Engineer: The target is a toxin from Pricia sp., or possibly one domain of it. The site is a largely helical face, plus a short strand and loop near the N-terminus. The binder is a nanobody, and both chains are numbered sequentially, without an antibody numbering scheme.

Target: MKNVRFSEKADIDLLLIARYTIHKFGLKQARIYKGELYDCIRSLAANPSLGRNASRYSDELKQFSCKSHSIFYMSMANGIFVIRLLNQRRDFDRHL

Starting nanobody: QVQLQESGGGSVQAGGSLKLSCAASGRTIGNLSVGWFRQAPGQDREFVATIFGGDYTEYADSVKGRFTISRDNAKNTGYLQMNSLKPEDTAVYYCAAGTWFSGDDEDEYDYWGQGTQVTVSS

Structure prediction before any mutation:
């Protein structure tokens, strides 16, 4: 994905989201949800200011709500660095 | 940061077989999608196969039933078994890695190998 990097923890987050979504809803719905997450991520890469300040967890961190997940990321010179993708029902303090 | 190195290319007669390898370093590929793409001279790069998540696979129509993608997470290596090769399979084959379940869109792959030549003579 152009202008997007993922942390190793974000790679694991995405894998677990895919496994959960495939198991619960099947591959077709999992691909629809992937498309929705990727659309949010592309929008953030094009305009990193769309997310709100999440500096209570870490300096320069931003967050953006996308469907059932919050995307935590930092701005880069020409895109974003995705740190985590966490289910919105989770306690972010324990995972950030 | 994932570094990918293809091997196993070469020349073979039509009807023959080759097995390509994609050795990864930097990260465990078990958390990534591994894809194969190919490019013949003067042509756009095209999708061949991908393996992702709990070993789900997808293939281009042109290779279904002839090619098999697999991976060995213990060796951090992906594979493409190519059987019943045809002259039109002649191309440089690229290994790629992407996050979660990247499909047939090369823009979903963040890491690329340098390519390995496969030549199939009639």
């Amino acid at each position: 994905m152009k202008n997007v990097r993922f942390s190793e923890k974000a790679d694991i987050d995405l894998l677990l989201i895919a496994r959960y979504t495939i198991h619960k809803f099947g591959l077709k719905q999992a691909r629809i949800y992937k498309g929705e997450l990727y659309d949010c991520i592309r929008s953030l890469a094009a305009n990193p200011s769309l997310g709100r300040n999440a500096s209570r967890y870490s300096d320069e961190l931003k967050q953006f709500s996308c469907k059932s997940h919050s995307i935590f990321y930092m701005s880069m010179a020409n895109g974003i660095f995705v740190i985590r993708l966490l289910n919105q029902r989770r306690d972010f303090d324990r995972h950030l | 940061q994932v570094q990918l190195q293809e091997s196993g290319g070469g020349s073979v007669q039509a009807g023959g077989s080759l097995k390509l390898s994609c050795a990864a370093s930097g990260r465990t590929i078990g958390n990534l999608s591994v894809g194969w793409f190919r490019q013949a001279p003067g042509q756009d790069r095209e999708f061949v196969a991908t393996i992702f998540g709990g070993d789900y696979t997808e293939y281009a129509d042109s290779v279904k039933g002839r090619f098999t993608i697999s991976r060995d997470n213990a060796k951090n290596t992906g594979y493409l078994q190519m059987n019943s090769l045809k002259p039109e399979d002649t191309a440089v084959y690229y290994c790629a890695a992407g996050t979660w379940f990247s499909g047939d869109d090369e823009d979903e792959y963040d890491y690329w190998g340098q390519g390995t030549q496969v030549t199939v003579s009639s």

Analyst: Every structure and mutational effect here is inferred from computer predictions, not measured. At the start, the nanobody's CDR1 lies by target E8 and D11, and CDR2 meets target I22, L27 and R31. CDR3 covers a nonpolar patch around target L14 and A18, bordered by K34 and Y38.

Engineer: Nanobody F101, in CDR3, packs against target A18, A30, R31 and K34. What would you expect F101L to do to binding?

Analyst: Probably strengthen it, so this variant becomes the working design. Leucine keeps those contacts and the backbone hydrogen bond to K34. Elsewhere, nanobody N31 reaches target D11, while nanobody E108 leaves target Y38. A smaller nonpolar side chain may fit more easily, but the contacts don't clearly explain the gain.

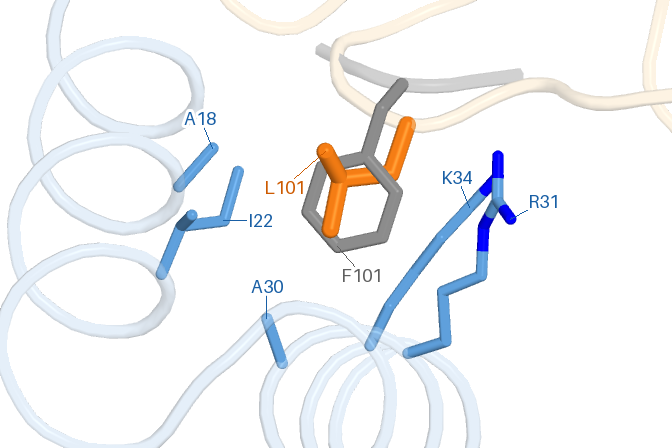
F101L beside target A18, A30, R31 and K34, with the old side chain gray, the new one orange and target residues blue. The close-ups each come from a single predicted structure, whose polar contacts are dashed; the text follows the consensus of the predictions, so the two can differ.

Engineer: Nanobody R27 forms a salt bridge with target D11, G54 grazes target L15, and W100 covers the L14 patch and hydrogen-bonds to target Y38. Does R27V+G54Y+W100Y impair binding?

Analyst: Yes, predicted binding is severely impaired, and no reliable pose emerges. Valine cannot make the salt bridge and the other two mutations reshape the surface, so any of them could be responsible.

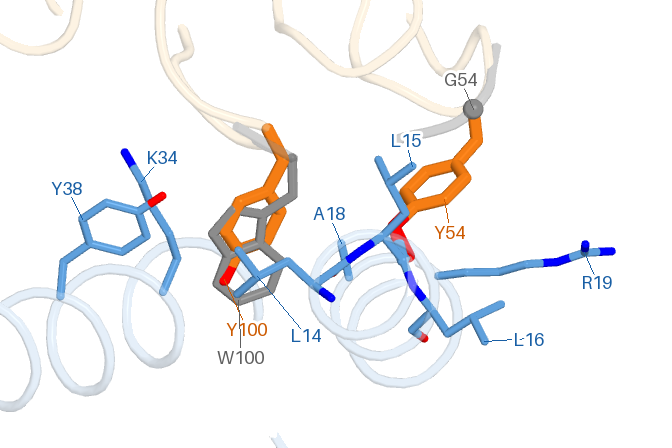
W100Y and G54Y near target L14, L15, A18 and Y38.

Engineer: Nanobody T28 brushes target E8, G53 brushes target L15 and R19, and Y56 rests on target I22. Is T28K+G53N+Y56I a stronger binder than the working design?

Analyst: No, it is predicted to be far weaker, with its placement uncertain. Asparagine might crowd the CDR2 turn, or isoleucine might fall short of I22, but the effects can't be separated.

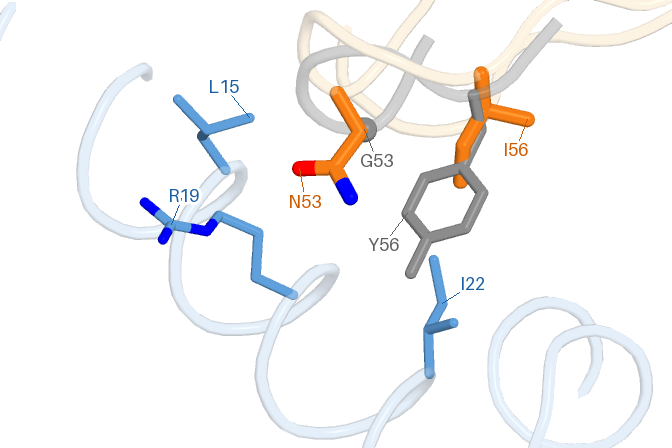
G53N and Y56I near target L15, R19 and I22.

Engineer: Nanobody T99 touches target F6 and L14 and hydrogen-bonds to target Y38, while L101 lies against target A18, A30, R31 and K34. Sort T99G+L101F: stronger, weaker or no change?

Analyst: Weaker, as modelled, and without a dependable pose. It restores the less favored phenylalanine and removes the side chain at 99, so both mutations may contribute.

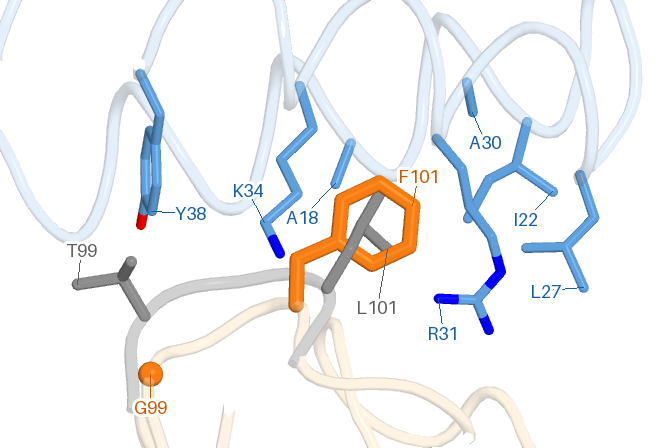
L101F and T99G near target A18, R31, K34 and Y38.

Engineer: Nanobody R27 pairs with target D11, G30 skims target L15, and Y56 contacts target I22. What do you expect from R27Y+G30R+Y56I?

Analyst: Probably much weaker binding, and the complex can't be placed with confidence. Losing the charge pair with D11 is again a candidate, though never the only mutation involved.

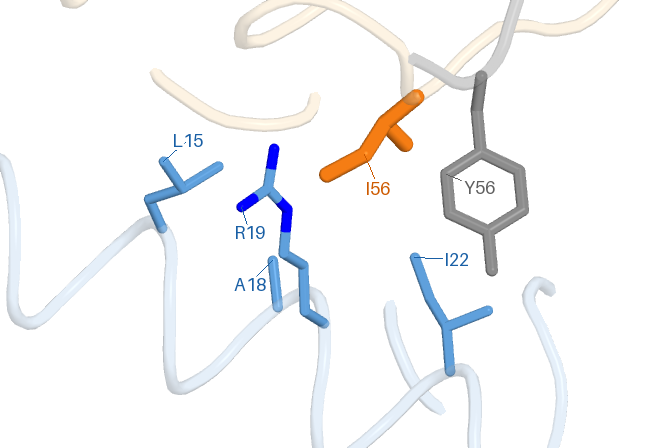
Y56I near target L15, A18, R19 and I22.

Engineer: Nanobody G103, in CDR3, only just reaches target R31. Does G103N impair binding?

Analyst: No, predicted binding stays about the same, and the working design is unchanged. Asparagine also just brushes R31, which suggests an edge position with room for a small polar group.

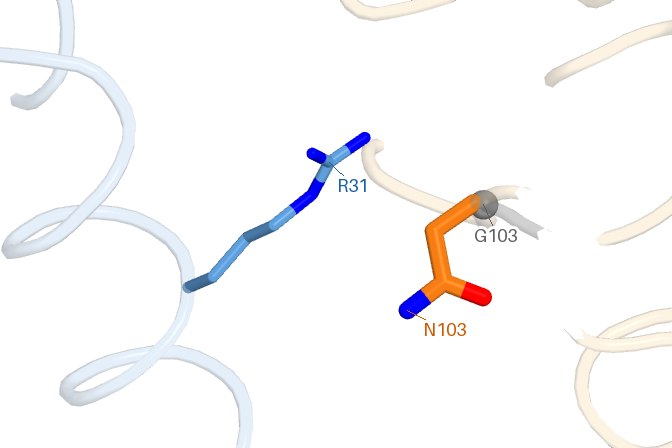
G103N beside target R31.

Engineer: In CDR2, F52 sits against target L27, and G54 grazes target L15. Is F52R+G54Y a stronger binder?

Analyst: No, it is computed to be much weaker, with no trustworthy pose. Arginine would bring a charge to a nonpolar contact near the positive target R31, and tyrosine adds considerable bulk. Either could hurt.

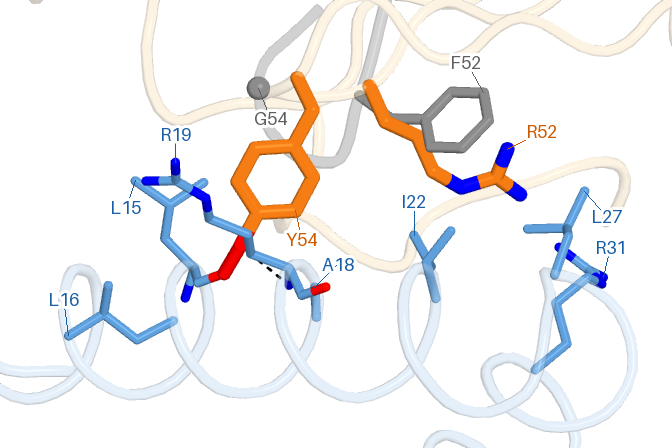
G54Y and F52R near target L15, I22, L27 and R31.

Engineer: Take F52L alone, replacing that same ring against target L27. Which bin: stronger, weaker or no change?

Analyst: Weaker, by a wide predicted margin, and the pose becomes uncertain. Leucine is still nonpolar, so that property alone seems insufficient. The ring's reach or flat shape probably matters, either for meeting L27 or for supporting the nanobody's own loops.

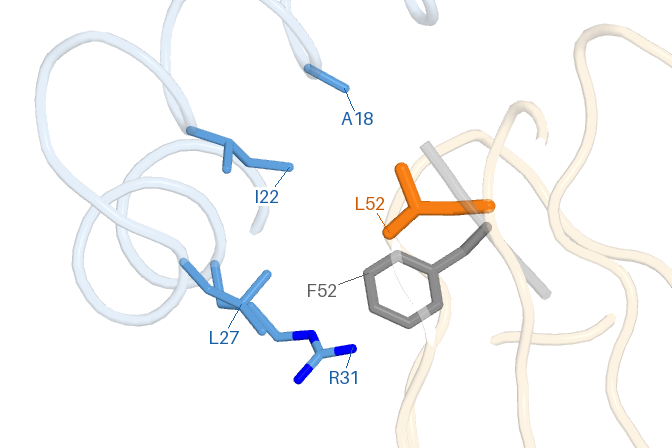
F52L near target I22, L27 and R31.

Engineer: Nanobody T99 contacts target F6, L14 and Y38, W100 covers target L14, I17, A18, K34, L37 and Y38, and G103 brushes target R31. What would you expect of T99R+W100M+G103N?

Analyst: Probably much stronger binding, and this becomes the working design. R99 keeps F6 and L14, loses the hydrogen bond to Y38 and forms a salt bridge with target D11. M100 holds most of the patch, though not L37, and its backbone hydrogen-bonds to Y38. Nanobody R27 also reaches target S7, and the L101 backbone bonds to target R31. G103N did little alone, so the gain likely comes from the new charge pair, the flexible methionine, or both.

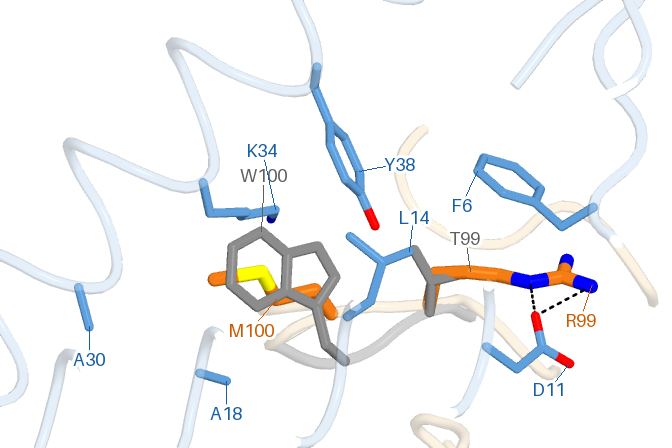
W100M and T99R among target F6, D11, L14, A18, K34 and Y38.

Engineer: Nanobody L32 lightly touches target D11, R99 pairs with it, and D110 hydrogen-bonds to the backbone of target M1. Does L32W+R99K+D110T impair binding?

Analyst: Yes, heavily in the prediction, leaving no credible pose. Lysine keeps the charge but lacks arginine's broad hydrogen-bonding tip. Crowding by tryptophan or a lost bond to M1 could equally be the cause.

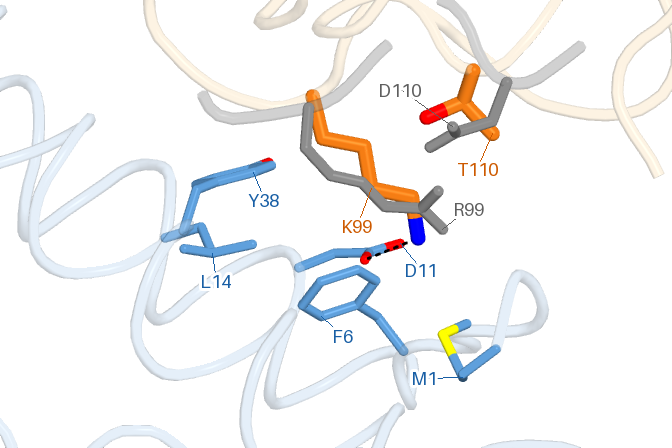
R99K and D110T near target M1, F6, D11 and L14.

Engineer: Nanobody R27 and R99 both form salt bridges with target D11. R27 also contacts target F6, S7 and E8, and R99 lies on F6 and L14. Is R27H+R99A a stronger binder?

Analyst: No, it is expected to be far weaker, and its position is unresolved. Alanine and a mostly neutral histidine would leave D11 without either charged partner. That is a plausible cause, though each arginine's share is unknown.

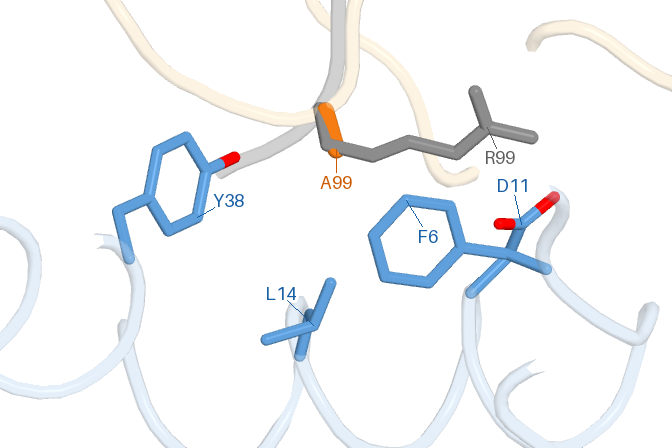
R99A, overlaid on the earlier design's pose, near target F6, D11, L14 and Y38.

Engineer: Nanobody N31 touches target D11, Y56 meets target I22, and R99 pairs with D11. Sort N31H+Y56I+R99D into stronger, weaker or no change.

Analyst: Weaker, greatly so as modelled, with no settled pose. Aspartate at 99 would face another negative charge in D11, so repulsion is plausible, but the other mutations may add to the loss.

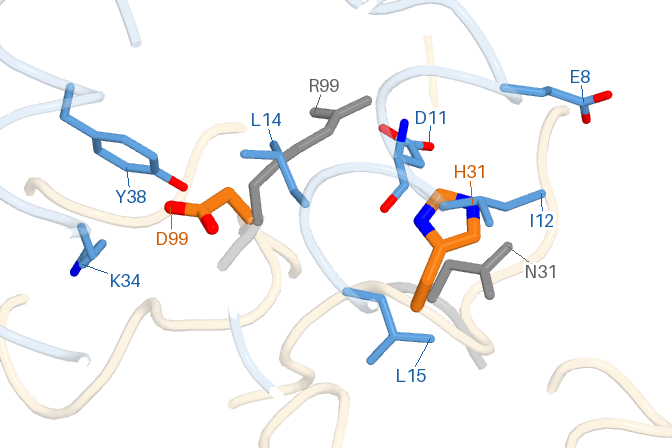
R99D and N31H, overlaid on the earlier design's pose, near target E8, D11, I12 and L14.

Engineer: Nanobody M100 nestles among target L14, I17, A18, K34 and Y38. What would M100D do to binding?

Analyst: Probably weaken it sharply. Aspartate keeps none of that packing and makes only a backbone hydrogen bond to K34. Nanobody R99 also loses target D11 and L14 and meets Y38 instead. A short, charged side chain seems unsuited to this nonpolar patch, even with a lysine nearby, and appears to unsettle its neighbor.

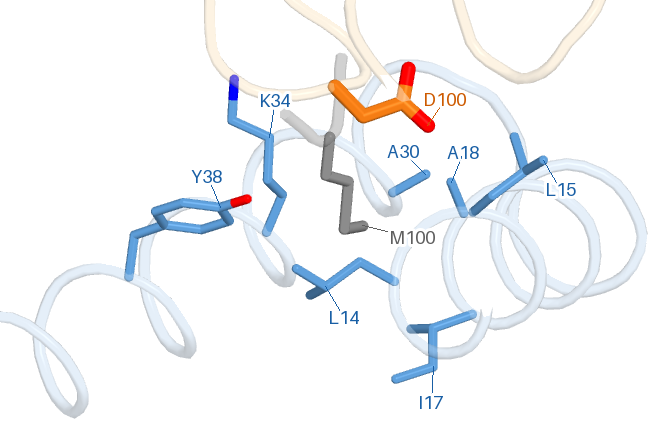
M100D among target L14, I17, A18, K34 and Y38.

Engineer: Nanobody G53 makes only faint contact with target L15 and R19. Does G53R impair binding?

Analyst: Yes, the predicted loss is large, and no convincing pose remains. Arginine could be repelled by R19, but the earlier variant with neutral asparagine here also fared poorly, albeit with other mutations. Limited space or a turn that needs glycine would fit both.

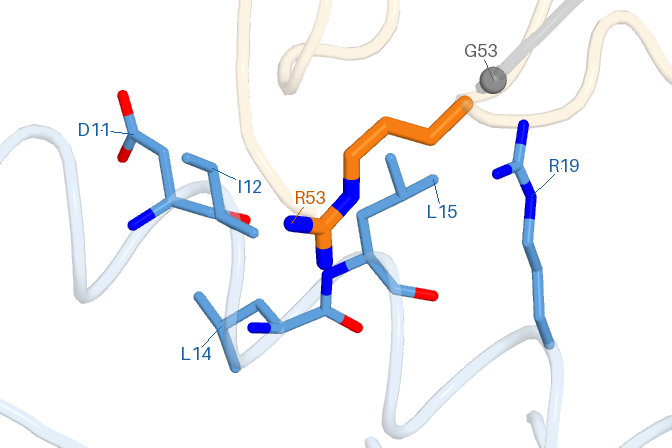
G53R, overlaid on the earlier design's pose, near target L15 and R19.

Engineer: In CDR3, S102 grazes target K34, and Y111 has no consistent target contact. Is S102G+Y111D a stronger binder?

Analyst: Yes, it is predicted to be stronger and becomes the working design. The G102 backbone hydrogen-bonds to target R31, while D111 still makes no lasting contact. The R99 backbone bonds to target K34, M100 trades target Y38 for L37, and nanobody N31 reaches target I12, though R27 leaves target S7. Glycine may let the loop settle closer, but an indirect effect of D111 is also possible.

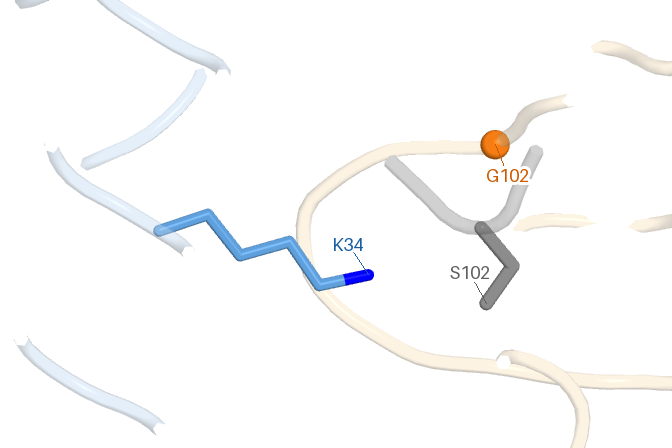
S102G beside target K34.

Engineer: Nanobody R99 now engages target F6, D11, L14 and K34, and the G102 backbone bonds to target R31. Where does R99F+G102L go: stronger, weaker or no change?

Analyst: Much weaker, the prediction says, with the binding mode in doubt. Phenylalanine cannot pair with D11, and leucine may restrict the backbone at 102. Neither is isolated here.

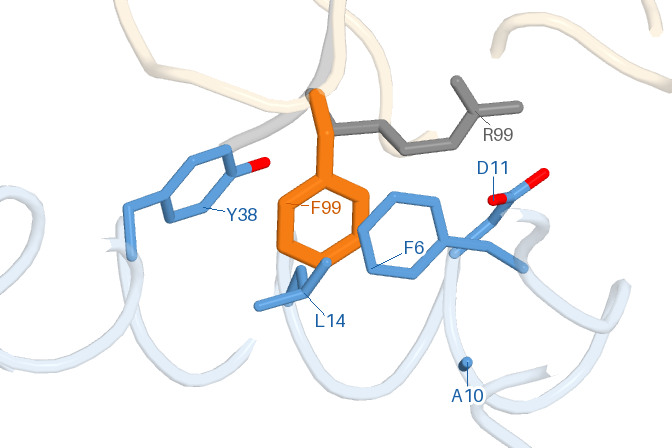
R99F, overlaid on the earlier design's pose, near target F6, D11, L14 and Y38.

Engineer: Nanobody N31 lies against target D11 and I12, G53 skims target L15 and R19, and D110 bonds to target M1. What do you expect from N31S+G53K+D110T?

Analyst: Probably far weaker binding, with no reliable placement. Lysine at 53 resembles the arginine that was disfavored alone, making it a suspect, although the other two mutations could also cost contacts.

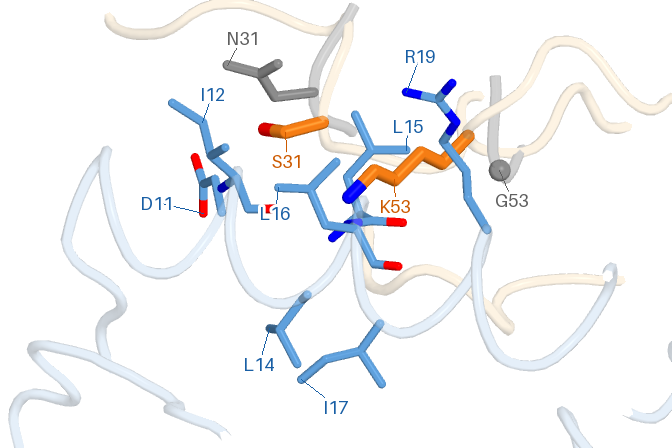
N31S and G53K, overlaid on the earlier design's pose, near target D11, I12, L15 and R19.

Engineer: Nanobody L32, in CDR1, rests against target D11. Does L32T impair binding?

Analyst: Yes, predicted binding drops steeply. Threonine holds no steady contact with the target. Nanobody R27 loses target E8 and its hydrogen bond to the F6 backbone, and nanobody Q1 leaves target R5, although L101 picks up target A18. Leucine may therefore brace CDR1 in a way the shorter, more polar threonine cannot.

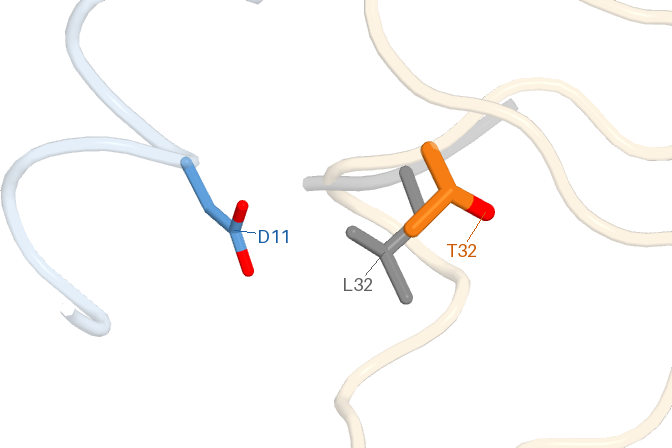
L32T beside target D11.

Engineer: Which design comes out best overall?

Analyst: The one carrying T99R+W100M+L101 in place of F101, with S102G+G103N+Y111D. It has a confidently modelled interface and is predicted to bind far more strongly than the starting nanobody.

Final nanobody: QVQLQESGGGSVQAGGSLKLSCAASGRTIGNLSVGWFRQAPGQDREFVATIFGGDYTEYADSVKGRFTISRDNAKNTGYLQMNSLKPEDTAVYYCAAGRMLGNDDEDEYDDWGQGTQVTVSS

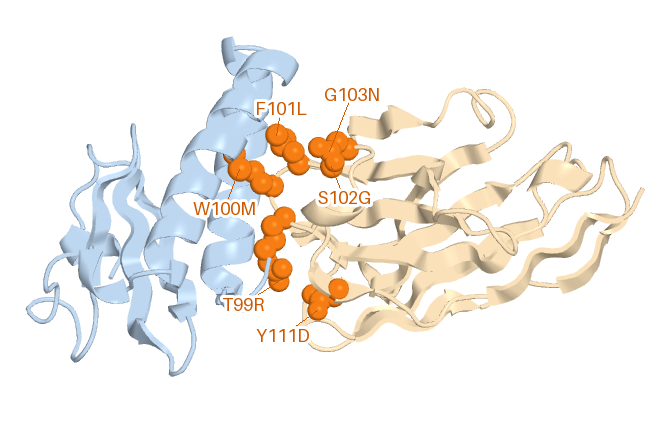
The whole final complex, with the target pale blue, the nanobody pale orange and the side chains that differ from the start as orange spheres.

Engineer: So what does this target want from a binder?

Analyst: The predictions favor nonpolar packing flanked by complementary charges. In CDR3, methionine at 100 suits the target's L14, I17, A18 and L37, and leucine at 101 is preferred to phenylalanine against target I22, A30, R31 and K34. Arginines at nanobody 27 and 99 pair with target D11, while nanobody E58 and E108 pair with target R31 and K34, though neither glutamate is varied here.

The predictions also favor keeping phenylalanine at 52 against target L27, leucine at 32 and glycine at 53. Glycine at 102, Y56 and D110 make useful-looking contacts, but they change only in combinations, so their value is less certain. What they disfavor most clearly is a negative charge at 100, a large positive side chain at 53, and shrinking the nonpolar side chains at 32 or 52.